The target is an N-acetyltransferase domain-containing protein from Gammaproteobacteria.

Target sequence: MISPSGFLNASKRFEQLRSIAREVTSENLSEIYHDYASIRLAGIDSEALRCSETWLDHECSRPRAEWSWSEAAKIYRQRHPKRFELSIWYDDKLCGLSYGRPSYASTRMRIELIEGAPRAGNPLGPRRVVPITIMNATAYAGILGAKELRIMRPARALIGYYESLDFTYVESTGAEHFPDYLFKVLR

Starting minibinder sequence: MDESEEVIQTLSDNPGVLDYVLDELEKMEGITVSADAVIAGDPEAQRKLMSFLNKNKEKFDDHI

Backbone model:
Amino acid sequence: MISPSGFLNASKRFEQLRSIAREVTSENLSEIYHDYASIRLAGIDSEALRCSETWLDHECSRPRAEWSWSEAAKIYRQRHPKRFELSIWYDDKLCGLSYGRPSYASTRMRIELIEGAPRAGNPLGPRRVVPITIMNATAYAGILGAKELRIMRPARALIGYYESLDFTYVESTGAEHFPDYLFKVLR
Amino acid sequence: MDESEEVIQTLSDNPGVLDYVLDELEKMEGITVSADAVIAGDPEAQRKLMSFLNKNKEKFDDHI
Repeated sequence: MISPSGFLNASKRFEQLRSIAREVTSENLSEIYHDYASIRLAGIDSEALRCSETWLDHECSRPRAEWSWSEAAKIYRQRHPKRFELSIWYDDKLCGLSYGRPSYASTRMRIELIEGAPRAGNPLGPRRVVPITIMNATAYAGILGAKELRIMRPARALIGYYESLDFTYVESTGAEHFPDYLFKVLR
Repeated sequence: MDESEEVIQTLSDNPGVLDYVLDELEKMEGITVSADAVIAGDPEAQRKLMSFLNKNKEKFDDHI
């Protein structure tokens, strides 16, 4: 059992690794988007959580009563020091949030929660939020030694979109309670 | 957080996965461990579960 002091040290170490992955991703954005200088990648801090609260007023954004980013942050910070964690900003407007974690043997990086800001207030839109999230998760997965990226329990409406990004859909098995997911092998 | 605590909490939050792992433990090693004992924090139940999981990380990589 890790003491509270040991937990804090592990959390700081993995935050440094998350920061490195975000820097790698930010460098790669300059080759993809002409407005890359407006895009900022960060962890999910109190400002991101506050901004996400305005998303609760938008009925089409996500299952309304099932979870909040503030509740997710409490769980991920308490339980998952190795977590994938990303906020995406455009000129100080929050555009996207995501959480994930590596699998038990660390061979897969799972994206478990991903959300873009409502389209009306999102300069990046879903067409850039998702690819940027995938790029950052891929960089972080590489740092941790994972060989596969997974998107867990994908929204049904987005499966075709992820397949267009070279993901493969795997249905849930009926014999055991295992969720469906999309996966992509990392090179 | 202790990696063992993280795993135990994950399984406690996903009882179908916990039941699957405990069934595999019984099938593979002949050891019966109660899911309720694991959730309740029984040290011996949790020790047996974690010993089994640590020997079989690859087998349960998709579940945990």

All structures and changes in binding described here are computed predictions, not measurements.

For the mutant carrying E5I, in the binder's first helix, predicted association with the target is on par with the incumbent, initially the starting design. The glutamate only grazes the target's M1. Isoleucine rests against the target's I2, while the binder's M1 loses contact with the target's R79. This peripheral exchange appears to gain nothing, and the incumbent stays.

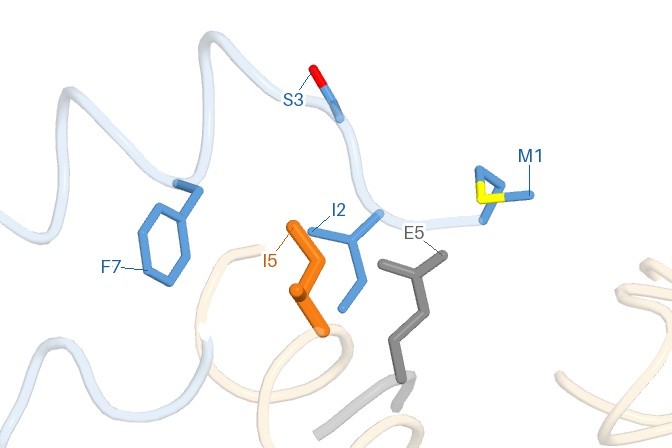
E5I beside the target's M1, I2 and F7, with the old side chain in gray, the new one in orange and target residues in blue. Throughout, dashed lines are the polar contacts of just the one model drawn; the text follows the consensus of the predictions, so the two can differ.

After D62Y, in the binder's fourth helix, the predicted affinity is lower. The aspartate forms salt bridges with the target's R108 and R150, and its backbone hydrogen-bonds to R110. The mutant cannot be placed reliably, but a neutral ring is presumably a poor partner for these clustered arginines.

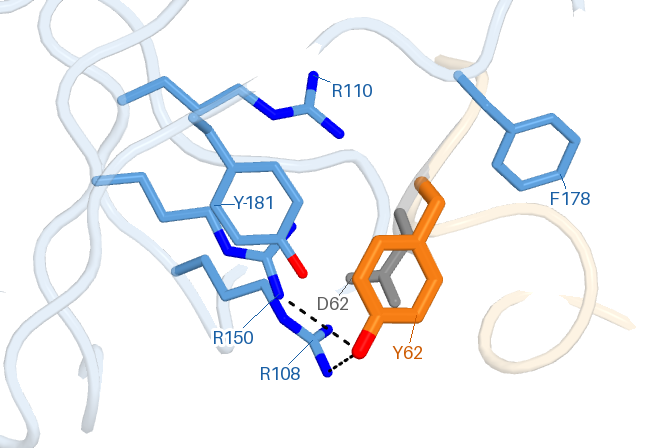
D62Y with the target's R108, R110, R150 and F178.

For modelled binding, the neighboring mutation D61G is detrimental. The aspartate hydrogen-bonds to the target's S103 and T107 and to the backbone of Y104 and A105, and forms a salt bridge with R108. The mutant's position is uncertain, but glycine has no side chain with which to hold this target loop.

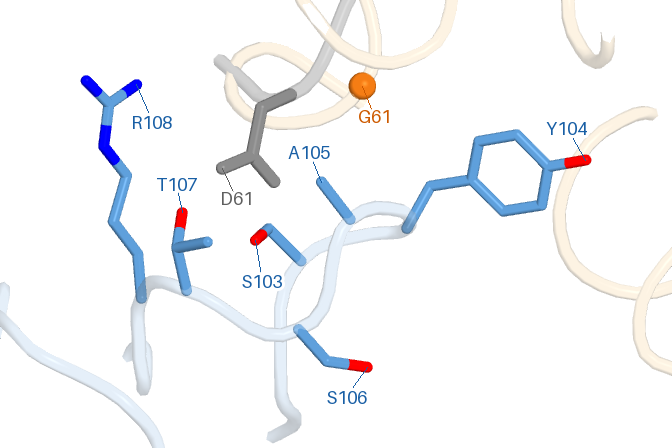
D61G at the target's S103 to R108.

The mutant combining E6D and D62S is expected to bind less strongly than the incumbent. In the binder's first helix, E6 lies against the target's R79 and H80 and hydrogen-bonds to the histidine. Aspartate shortens that reach, while serine removes the charge behind the salt bridges at position 62. No dependable arrangement emerges, and either mutation could be responsible.

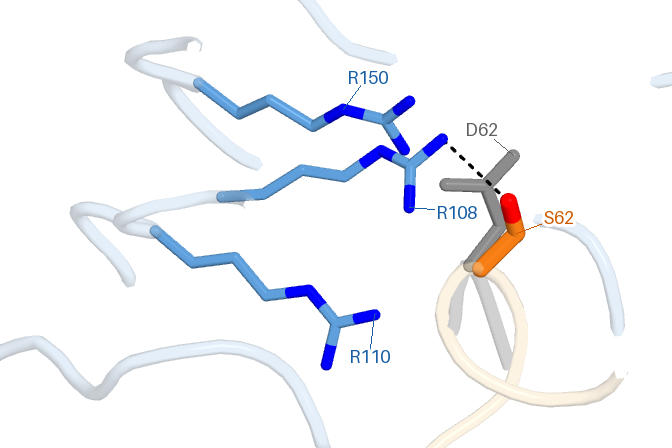
D62S with the target's R108, R110 and R150.

With K57F, in the binder's fourth helix, predicted association is strongly disfavored relative to the incumbent. The lysine lies against the target's Y104, and the mutant has no well-defined binding mode. A rigid ring may fail to fit where a flexible chain can, although the contacts do not establish this.

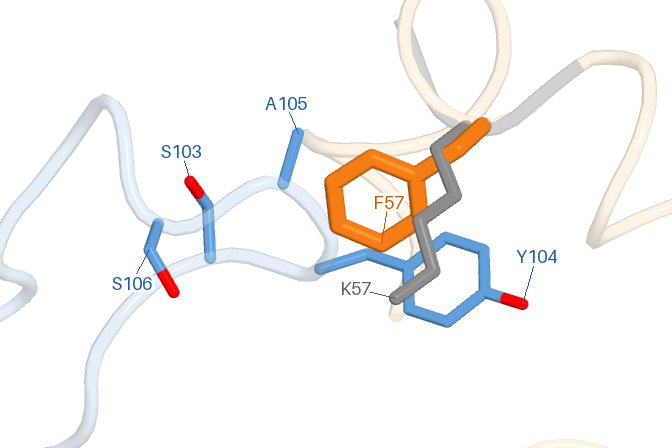
K57F near the target's Y104 and A105, overlaid on the earlier design's pose.

After E6F and Q9I together, the computed affinity is much lower. Both original binder residues touch the target's R79, and E6 also hydrogen-bonds to H80. The complex becomes uncertain. Removing both polar groups from beside an arginine is a plausible cause, but their contributions cannot be separated.

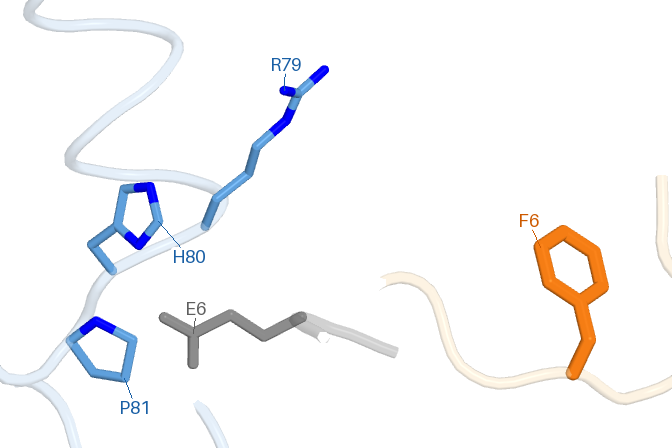
E6F near the target's R79, H80 and P81, overlaid on the earlier design's pose.

D61Q is predicted to be detrimental to binding. Glutamine can still form hydrogen bonds, but it is longer than aspartate and lacks the charge that pairs with the target's R108. Although its placement is unresolved, the result suggests that polarity alone does not satisfy this loop.

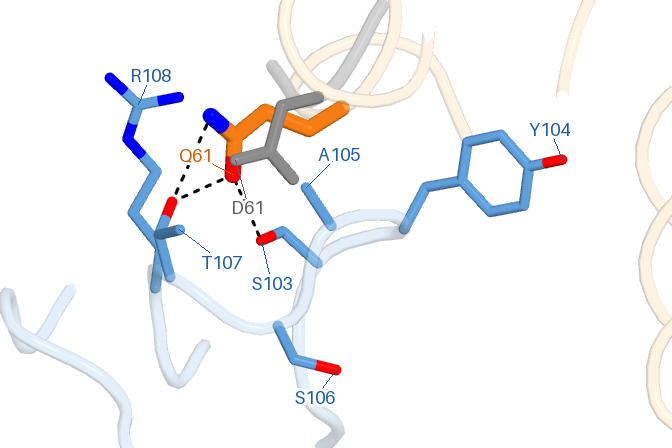
D61Q at the target's S103 to R108.

The mutant with D2S, E5K and Q9F seems, by prediction, to bind far less strongly than the incumbent. In the incumbent, these positions touch the target's I2, M1 (marginally) and R79, respectively. The mutant yields no trustworthy geometry. Its N-terminal region is less acidic, which might suit the nearby target arginine poorly, but no single mutation can be blamed.

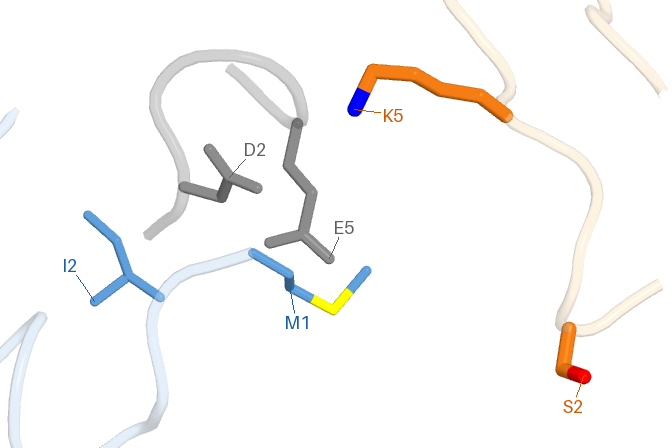
D2S and E5K near the target's M1 and I2, overlaid on the earlier design's pose.

For the binder carrying D61H, modelled association is strongly disfavored. Histidine puts a bulky, mostly neutral ring where a compact carboxylate accepts hydrogen bonds from the target's loop. The new contacts cannot be determined, but a mismatch of both shape and charge is likely.

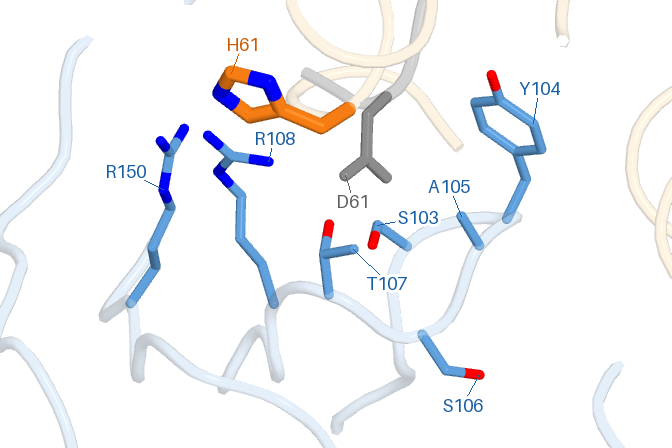
D61H with the target's S103 to R108 and R150.

After D13M and D61S, the expected affinity is much lower, and the complex is poorly defined. Methionine cannot replace the salt bridge from D13, in the binder's first helix, to the target's R79, nor can serine replace the one to R108. The loss fits the other substitutions of D61, though D13M may contribute.

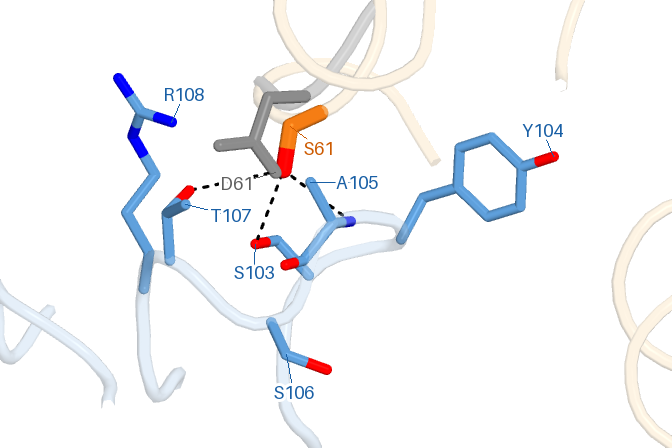
D61S at the target's S103 to R108.

For predicted binding, the combination of E6Y and R47K is neutral, and it is not retained. Position 47, in the binder's fourth helix, has no lasting target contact with either residue. Y6 still lies against the target's R79 and H80, but touches and hydrogen-bonds to R101 in place of the bond to H80. Position 6 can evidently accommodate a ring, perhaps because this one offers a hydroxyl.

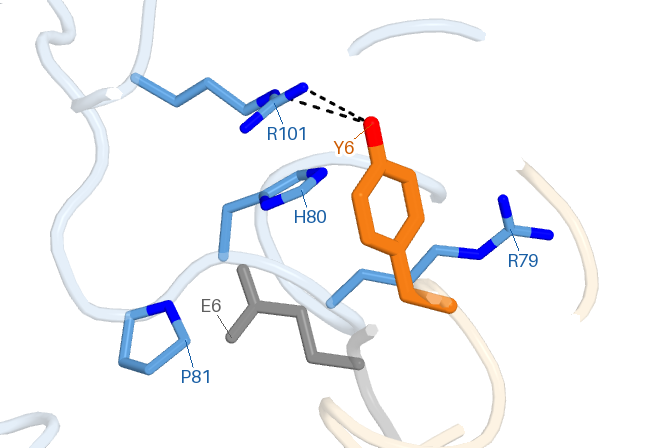
E6Y with the target's R79, H80 and R101.

The mutant with Q9N and D62E is computed to bind about as strongly as the incumbent, which stays. Asparagine keeps the contact with the target's R79, and glutamate preserves both salt bridges and the backbone bond to R110. The binder's Y20 and K57 also pick up contacts with the target's H177 and A105, respectively. Set beside tyrosine and serine, glutamate suggests that charge matters more than exact length at position 62.

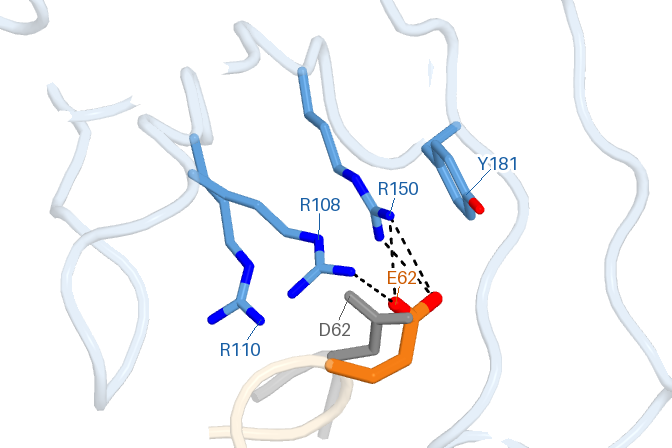
D62E with the target's R108, R110 and R150.

With V17R, in the binder's second helix, predicted association is strongly favored, and this mutant becomes the incumbent. Valine hardly reaches the target's H177 and F178. Arginine extends along E176 and F178 and hydrogen-bonds to the backbone of E176 and H177. Its length and its hydrogen-bond donors probably let it secure a loop that is only lightly held before. Elsewhere, the backbone of the binder's D61 exchanges a bond to the target's R110 for one to the Y104 backbone.

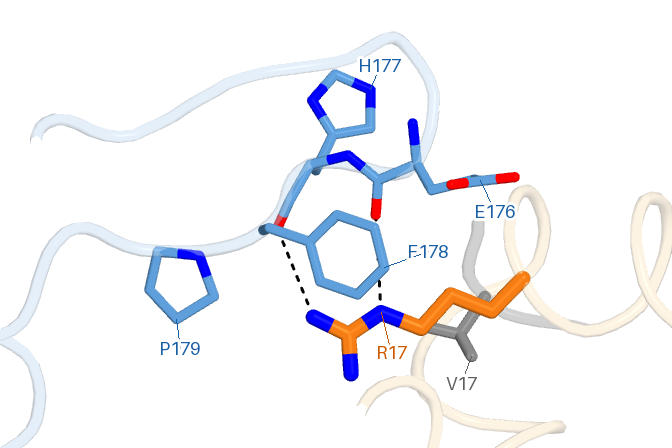
V17R with the target's E176, H177, F178 and P179.

After D2S, T10I and L53M, the modelled affinity is higher, and all three are carried forward. Position 2 now has no persistent target contact with either side chain, and position 10, in the first helix, only brushes the target's R101 before and after. In the fourth helix, methionine lies against the target's Y104 as leucine does. The binder's R17 loses its bond to the E176 backbone, and its K57 comes near the target's like-charged K82. These contacts do not explain the gain.

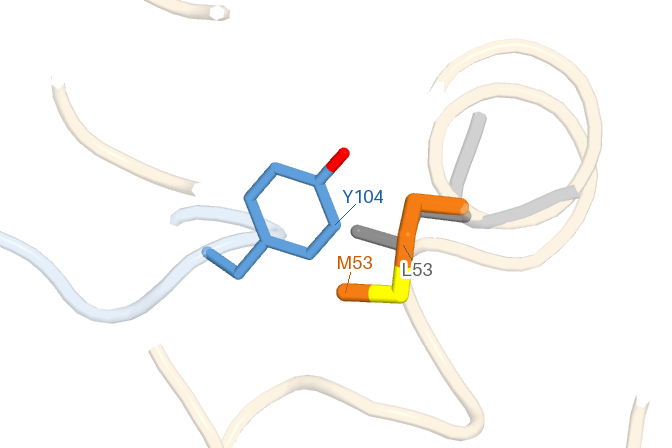
L53M beside the target's Y104.

D13E together with G16A is predicted to be beneficial, giving a new incumbent. The binder's D13 has by now lost regular contact with the target, and the longer glutamate restores the salt bridge to R79. Alanine, at the edge of the target's E176 and H177, may steady the second helix better than glycine. The binder's R17 regains its bond to the E176 backbone, its H63 hydrogen-bonds to E176, and its M1 forms a backbone bond with the target's Q78. Credit belongs to the pair.

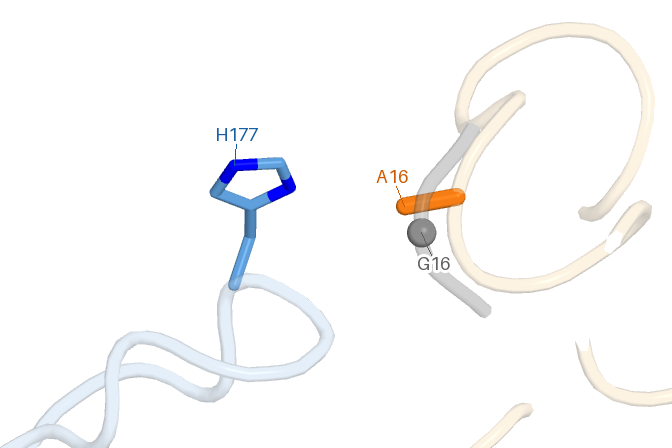
G16A beside the target's H177.

The mutant with Q9F and M53L is expected to bind less strongly than the incumbent. Phenylalanine keeps contact with the target's R79 and adds I75, while leucine still meets Y104. The binder's I10 and A16 also settle closer to the target, but the E13 salt bridge and the bonds from M1 to the target's Q78 and from R17 to its E176 disappear. Added packing apparently fails to repay these polar losses, whichever mutation causes them.

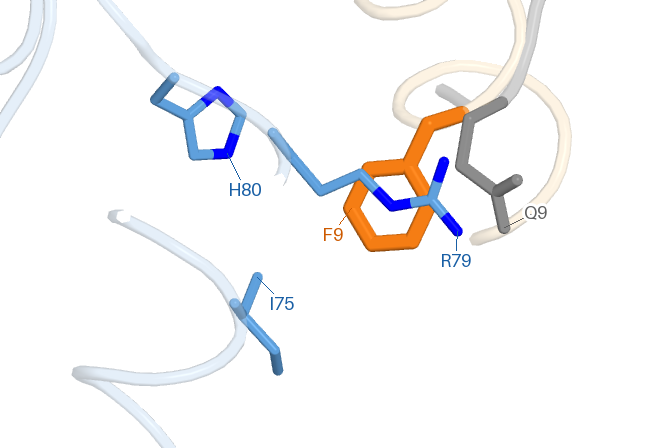
Q9F with the target's I75, R79 and H80.

For the binder carrying E5K, Q9F and M53L, predicted association is strongly disfavored, and its placement is unreliable. Only E5K distinguishes it from the preceding mutant, so the lysine appears to deepen the loss, although E5 holds no stable target contact. Since isoleucine is tolerated here in the starting design, added positive charge is a likelier cause than loss of the acid.

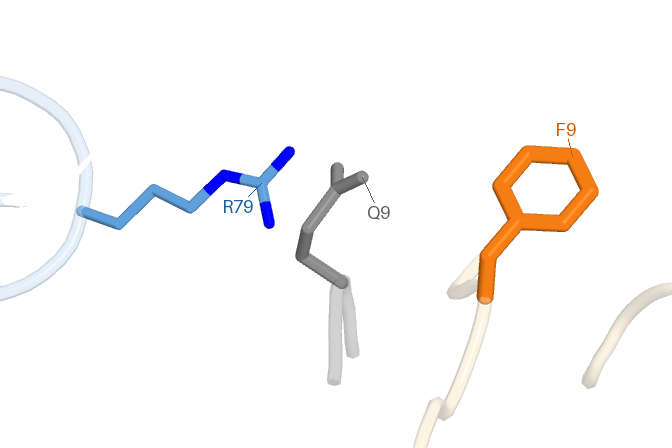
Q9F near the target's R79, overlaid on the earlier design's pose.

After the reversion R17V, the computed affinity is much lower. Valine loses the arginine's hold on the target's E176 to F178, and the binder's Y20 and H63 also release E176. The binder's M1 loses its bond to the target's Q78. A new contact from the binder's F60 to Y104 and a restored backbone bond from D61 to R110 do not compensate, which supports a central role for R17.

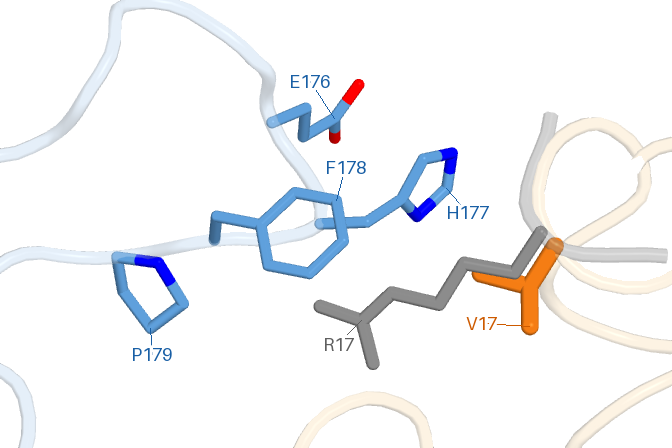
R17V with the target's E176, H177, F178 and P179.

The best design overall carries D2S, T10I, D13E, G16A, V17R and L53M. Its interface is modelled with confidence, and it is predicted to bind far more strongly than the starting design.

Final sequence: MSESEEVIQILSENPARLDYVLDELEKMEGITVSADAVIAGDPEAQRKLMSFMNKNKEKFDDHI

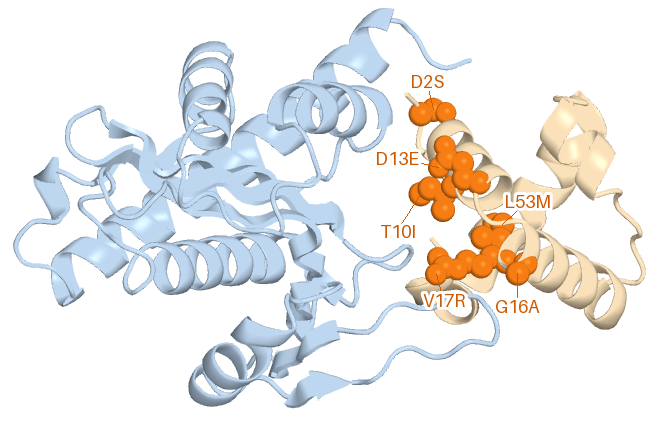
The final complex, with the target in pale blue, the binder in pale orange and side chains that differ from the start as orange spheres.

The predictions favor a binder that holds the target's loops through hydrogen bonds and meets its arginines with acids. Position 61 calls for aspartate, fitted to the target's S103 to R108, and position 62 for either acid, facing R108 and R150. Arginine at 17 provides the clearest gain by reaching the backbone of the target's E176 and H177. Near the target's R79 and H80, the favored set is a hydrogen-bonding residue at 6, an amide at 9 and glutamate at 13, the last adopted together with alanine at 16. The binder's V7, M53, N54, K57 and I64 surround the target's Y104, although only K57 among them is tested alone.

The predictions argue against neutral replacements at 61 or 62, valine at 17, phenylalanine at 57 and, less directly, lysine at 5. Hydrophobic residues at 9 are also disfavored, though they appear only alongside other mutations.